# Designing a nanobody against turtle phospholipase A2

Target, phospholipase A2 from Testudines: MKSLFAVTLLIACTLSEAQGSLLEFRKMINQATSKSALLSYYGYGCYCASDGRGEPKDATDWCCHAHHCCYKRLKSSGCSGSRQRYSYTYKDGNILCALGGWCEEQVCDCDKNTALCLERNLKTFNNRYVRYRDRKCTGFTPRC

Starting nanobody (both chains are numbered sequentially): EVQLVESGGGLVQAGGSLRLSCVASGITLGNGFTAWYRQPPGNERDWVATIQDGVGAYADSVKGRFTVSRDNAKNTLYLQMNSLEPEDTATYYCWDFNNNIWGQGTLVTVSS

Predicted complex (target, then binder):
């Protein structure tokens, strides 16, 4: 993956259209936790990157599993979580989703509830689970 | 009105047991993500246990002693606490992810 400049130019065009809420969610996590979403949470445990399997590793990983379930529920209601853009404000530890269309508000709520869940569990954040290998994700996979 | 109400706290001797309840109204807990937290006197709120789809997970400090469960017919989350230690003294809260709501808490005091 690796001519970063050429890939970055093409990805910036497509990422802006395809990512939807990922830009807002990443910022929201950074604001709520004071940790970099990309460096600390992407790939954390079994559920903080994408679809996962196995038993979530800890409270932080459970937040990510719940986020996946939230997007899945919204998809069944016609909302594409990862593609939906929204607006919000962050102040004094509070996240306020802007009024908008139903999907905008619902996706913002999924992301808000997850960012706050991650913040609540900072005391048990474990560096051993950062960039955790999929192969180590075993055990019972909780459904939504 | 949507609310969670905890009950079952009280004073207990070390080594004893308590069962906490969290009754939800205005929402259905179902198989959703719900959790128990506790706040020791003068400290921050700490995670204790989580349940989703019948699968429970526990903080290291309570593994083997505490069991989380849910009765969907009663729309109630439970926390069975056995072999209680003075360090378990805290106000215990239930929390629901989808609605981001907390109960008012129930105080557990474990005396040595």
């Amino acid at each position: 993956m690796k001519s970063l400049f050429a890939v970055t130019l093409l990805i910036a065009c497509t990422l802006s259209e395809a990512q939807g809420s990922l830009l807002e969610f990443r910022k929201m996590i950074n604001q709520a936790t004071s940790k970099s979403a990309l460096l600390s949470y992407y790939g954390y445990g079994c559920y903080c990157a994408s679809d996962g399997r196995g038993e979530p590793k800890d409270a932080t990983d459970w937040c990510c599993h719940a986020h996946h379930c939230c997007y899945k529920r919204l998809k069944s209601s016609g909302c594409s979580g990862s593609r939906q853009r929204y607006s919000y404000t962050y102040k004094d530890g509070n996240i306020l989703c802007a009024l908008g269309g139903w999907c905008e508000e619902q996706v913002c709520d999924c992301d808000k509830n997850t960012a706050l869940c991650l913040e609540r569990n900072l005391k048990t954040f474990n560096n051993r689970y950062v960039r955790y290998r999929d192969r180590k994700c075993t055990g019972f996979t909780p459904r939504c | 009105e949507v609310q969670l109400v905890e009950s079952g706290g009280g004073l207990v001797q070390a080594g004893g047991s308590l069962r906490l309840s969290c009754v939800a109204s205005g929402i259905t807990l179902g198989n959703g993500f719900t959790a128990w937290y506790r706040q020791p006197p003068g400290n921050e709120r700490d995670w204790v246990a989580t349940i989703q789809d019948g699968v429970g997970a526990y903080a290291d400090s309570v593994k083997g002693r505490f069991t989380v469960s849910r009765d969907n017919a009663k729309n109630t989350l439970y926390l069975q606490m056995n072999s209680l230690e003075p360090e378990d003294t805290a106000t215990y809260y239930c929390w629901d992810f989808n609605n981001n709501i907390w109960g008012q808490g129930t105080l557990v005091t474990v005396s040595s």

Every structure and binding change here is a computational prediction, not an observation.

## Design 1

Is mutating the binder's aspartate 53 to glycine neutral for binding?

Prediction: No, it's beneficial. The starting nanobody has no reliable placement on the target, but this variant settles with Gly53, in CDR2, grazing the target's Arg143. Shedding charge or gaining flexibility may help the loop fit. This becomes the template, the design that mutations build on.

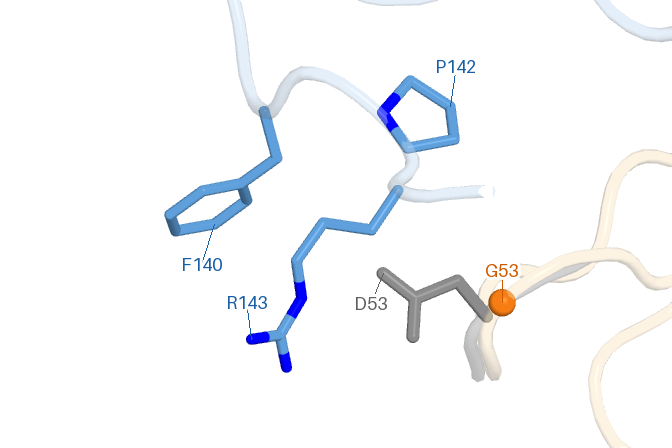
Aspartate 53 (gray) to glycine (orange), with target Phe140, Pro142 and Arg143 (blue). Only one of the repeated predictions is pictured each time, with dashes for its possible hydrogen bonds; the text counts only contacts that most of the models share.

## Design 2

What does asparagine 98 to aspartate mean for target engagement?

Prediction: Probably no change. This CDR3 residue keeps its backbone hydrogen bond to target Asn113 and adds a salt bridge with Arg73. The cost of stripping water from the charges may cancel their attraction.

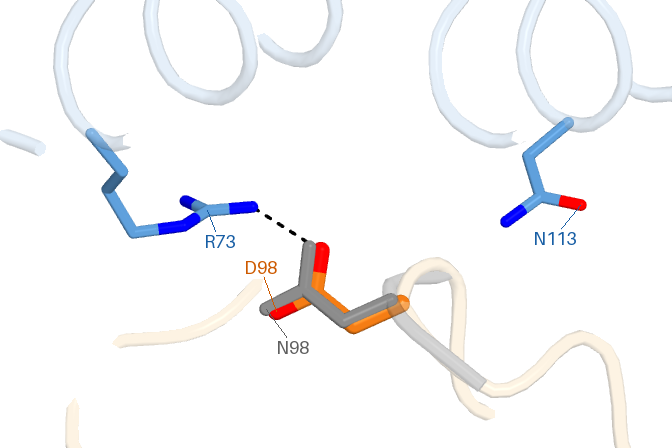
Asparagine 98 to aspartate, with target Arg73 and Asn113.

## Design 3

Does the asparagine 100 to isoleucine variant retain, exceed or fall short of the template's binding?

Prediction: It falls far short. Asn100 in CDR3 rests against target Asn113, and with isoleucine the nanobody no longer docks convincingly. A branched, nonpolar side chain may suit that polar neighbor poorly.

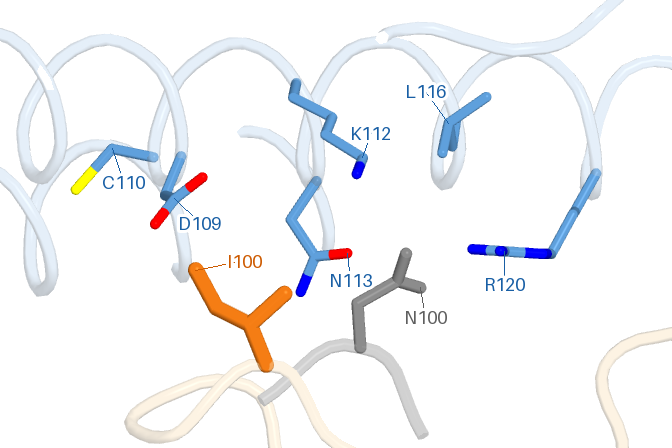
Asparagine 100 to isoleucine, with target Lys112, Asn113 and Leu116.

## Design 4

What is the net effect of glycine 53 to aspartate plus asparagine 100 to tryptophan?

Prediction: A large loss in binding. The template's contacts with target Arg143 and Asn113 give way to an uncertain placement. Either mutation, or both, could be responsible.

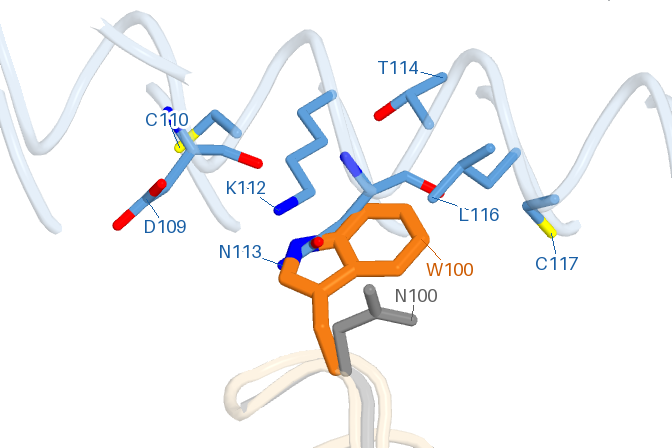
Asparagine 100 to tryptophan, overlaid on the template's pose, with target Lys112, Asn113 and Leu116.

## Design 5

Is combining valine 55 to threonine with asparagine 98 to tyrosine a neutral change?

Prediction: No, it's highly beneficial. Thr55 in CDR2 lies against target Trp62 and Pro142 as valine did, offering a similar shape with a hydroxyl. Tyr98 trades the backbone hydrogen bond to target Asn113 for packing against Cys70 and Arg73, while the binder's Phe33 leaves target Cys117. This comparison cannot separate the two mutations, and both enter the template.

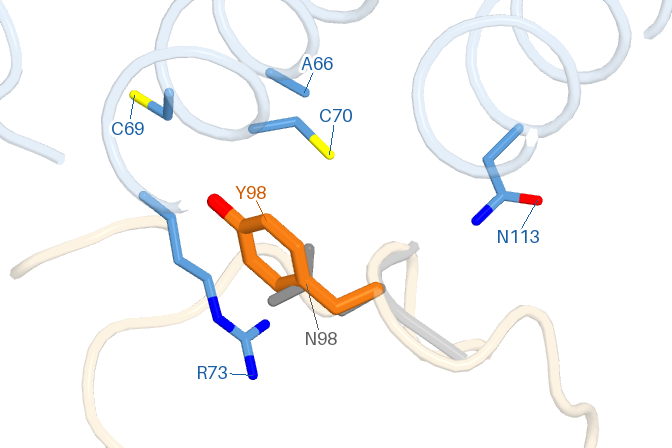
Asparagine 98 to tyrosine, with target Cys70, Arg73 and Asn113.

## Design 6

How does glycine 53 to aspartate alone affect engagement?

Prediction: Probably much weaker engagement. Aspartate makes fuller contact with target Arg143 than glycine does, yet forms no salt bridge. It may crowd the loop or bury charge without compensation.

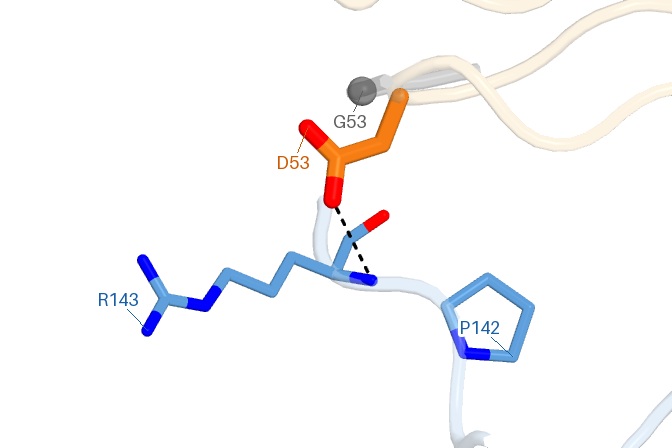
Glycine 53 to aspartate, with target Pro142 and Arg143.

## Design 7

Does alanine 57 to glycine match, exceed or trail the template's binding?

Prediction: It exceeds it. Without its methyl group, this CDR2 residue only brushes target Trp62. The binder's Thr55 also leaves that ring, while its framework Trp47 gains contact with it. Trimming the loop may let the two tryptophans meet. Gly57 joins the template.

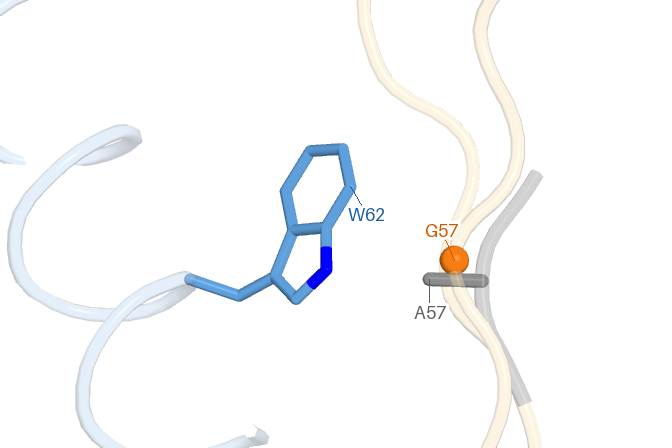
Alanine 57 to glycine, with target Trp62.

## Design 8

What is the net effect on binding of tyrosine 98 to serine?

Prediction: Essentially none. Serine gives up the ring's contacts with target Cys70 and Arg73 but recovers the backbone hydrogen bond to Asn113, perhaps an even trade.

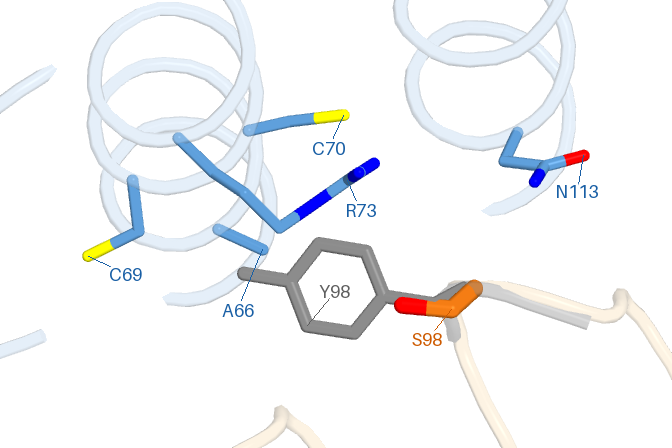
Tyrosine 98 to serine, with target Cys70, Arg73 and Asn113.

## Design 9

Is tyrosine 98 to asparagine neutral for binding?

Prediction: Yes, roughly neutral. A hydrogen bond to target Arg73 replaces the ring's packing. Tyr98 stays in the template but looks dispensable. That hints that Thr55 drove the gain in design 5, although Gly57 has since changed the context.

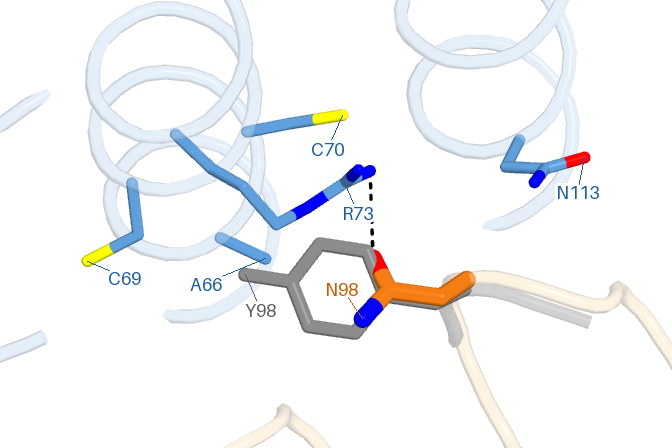
Tyrosine 98 to asparagine, with target Cys70, Arg73 and Asn113.

## Design 10

What consequence does glutamine 52 to leucine have for engagement?

Prediction: Probably no change. This CDR2 side chain shifts from target His65 and Cys69 to Trp62, Pro142, Arg143 and Cys144, while the binder's Phe33 picks up target His65. Nonpolar leucine seems to find a different but equivalent resting place, and Gln52 stays.

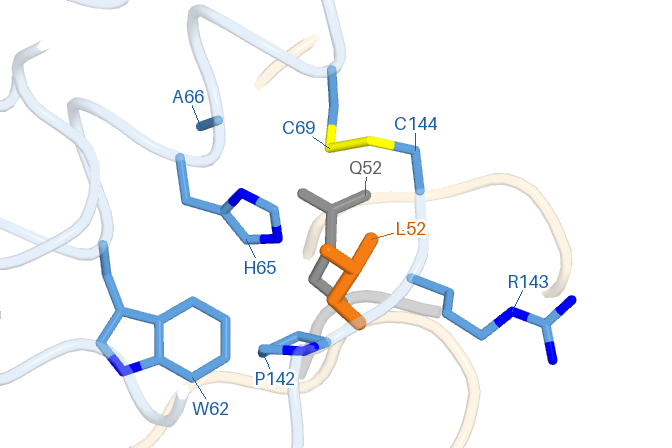
Glutamine 52 to leucine, with target Trp62, His65, Cys69 and Pro142.

## Design 11

Does glycine 57 to proline retain, exceed or fall short of the template's binding?

Prediction: It falls far short. Glycine skims target Trp62, whereas proline leaves the nanobody without a dependable docking position. Its ring adds bulk and restricts the backbone. Since alanine also trails glycine, this spot probably needs space or flexibility.

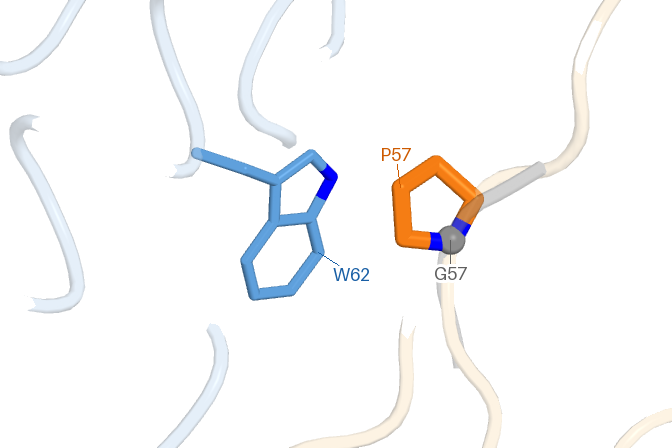
Glycine 57 to proline, with target Trp62.

## Design 12

What is the net result of threonine 55 to leucine with glycine 56 to tyrosine?

Prediction: A loss in binding. Leu55 keeps target Pro142 and adds Glu55, Trp62 and Phe140, while Tyr56, like glycine, hardly reaches Trp62. The binder's Gly53 gains a backbone-to-backbone hydrogen bond with target Arg143, but its Gln52 abandons target His65 and Cys69 for Trp62. Rearranging CDR2 may cost more than the new contacts repay, though neither mutation can be singled out.

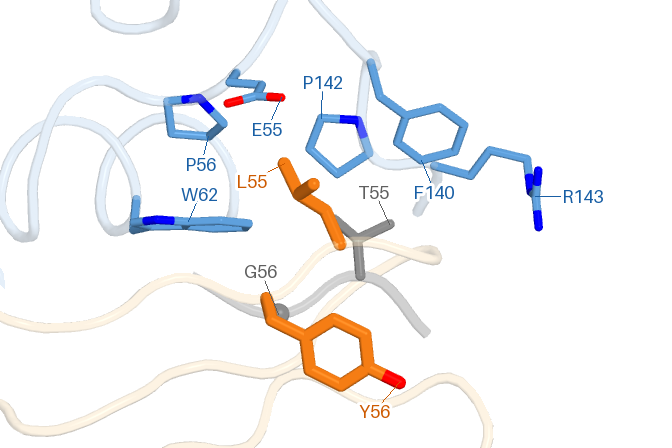
Threonine 55 to leucine and glycine 56 to tyrosine, with target Glu55, Trp62, Phe140 and Pro142.

## Design 13

Is glycine 53 to proline plus tyrosine 98 to isoleucine neutral?

Prediction: No, it's strongly detrimental. Gly53 grazes target Arg143 and Cys144, whereas proline presses against Cys144. Ile98 keeps target Arg73, loses Cys70 and makes a backbone hydrogen bond to Asn113. The binder's Gln52 also loses target Cys69. Position 98's tolerance makes proline the likelier cause, but it is not tested alone.

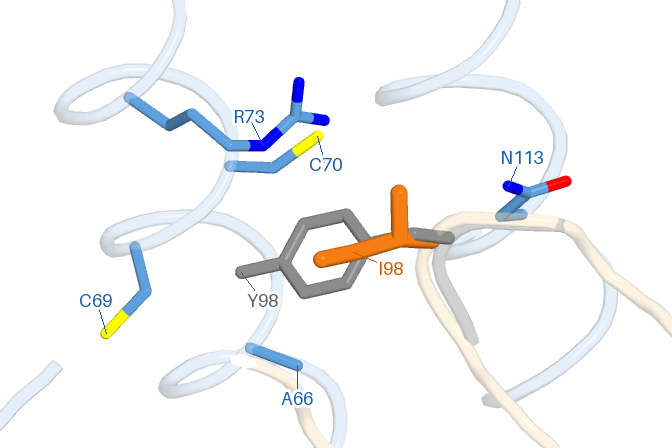
Tyrosine 98 to isoleucine, with target Cys70, Arg73 and Asn113.

## Design 14

What does phenylalanine 97 to tryptophan do to engagement?

Prediction: It probably weakens it greatly. Phe97 in CDR3 nestles among target Ala66, Cys70, Asn113 and Thr114. Tryptophan keeps the backbone hydrogen bond to Asn113 but exchanges Cys70 for His67 and Cys117, and the binder's Asn100 loses target Asn113. The larger ring may fit poorly between these helices.

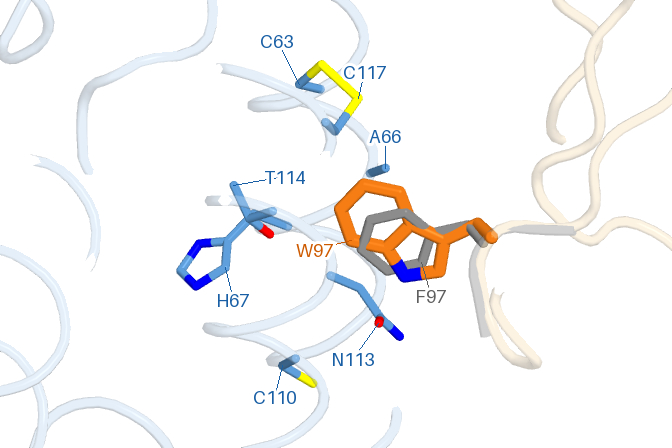
Phenylalanine 97 to tryptophan, with target Ala66, His67, Asn113 and Cys117.

## Design 15

Does phenylalanine 33 to tyrosine with threonine 55 to serine retain, exceed or fall short of the template's binding?

Prediction: It retains it. Tyr33 in CDR1 still meets target Trp62 and Ala66, and Ser55 still meets target Pro142, as one might expect of conservative swaps. Neither is carried forward.

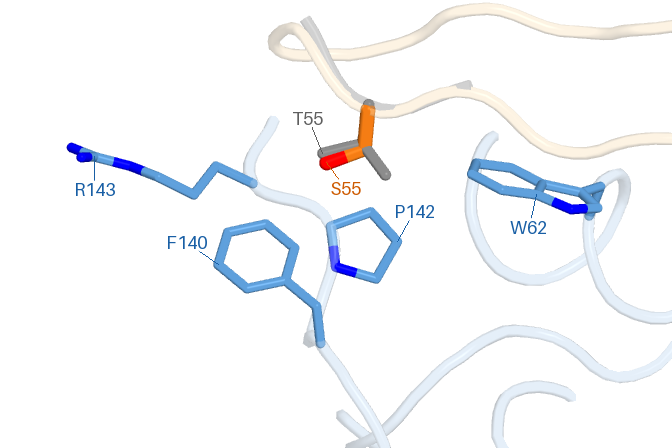
Threonine 55 to serine, with target Trp62 and Pro142.

## What this target wants

Design 7 is the best overall, predicted to bind far better than the start and with a confidently modelled interface. It carries aspartate 53 to glycine, valine 55 to threonine, alanine 57 to glycine and asparagine 98 to tyrosine.

Final sequence: EVQLVESGGGLVQAGGSLRLSCVASGITLGNGFTAWYRQPPGNERDWVATIQGGTGGYADSVKGRFTVSRDNAKNTLYLQMNSLEPEDTATYYCWDFYNNIWGQGTLVTVSS

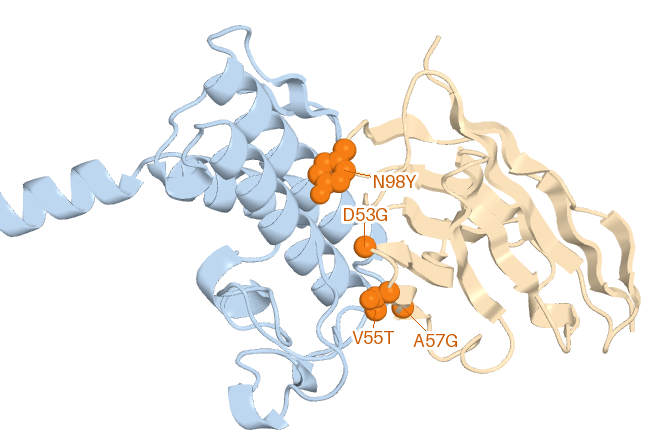
The final complex, with the target pale blue, the binder pale orange and mutated side chains as orange spheres.

The predictions favor aromatic side chains against the target's helices. The binder's Phe33 and Trp47, along with Thr50, meet target Trp62, and its Phe97 bridges target Ala66 and Asn113. The binder's Tyr37, Trp95 and Trp102 gather around target Arg120, and its Asp46 pairs with target Lys123, though these four positions go untested.

In CDR2, the predictions favor glycine at 53 and 57, and probably a small hydroxyl-bearing residue at 55. In CDR3, they favor phenylalanine at 97 and asparagine at 100. Position 52 accepts glutamine or leucine, and 98 accepts several polar residues or tyrosine.

They argue against aspartate at 53, proline at 57, tryptophan at 97, isoleucine at 100, and enlarging 55 and 56 together. Around target Trp62 and Arg143, leaving room appears to matter more than adding contacts.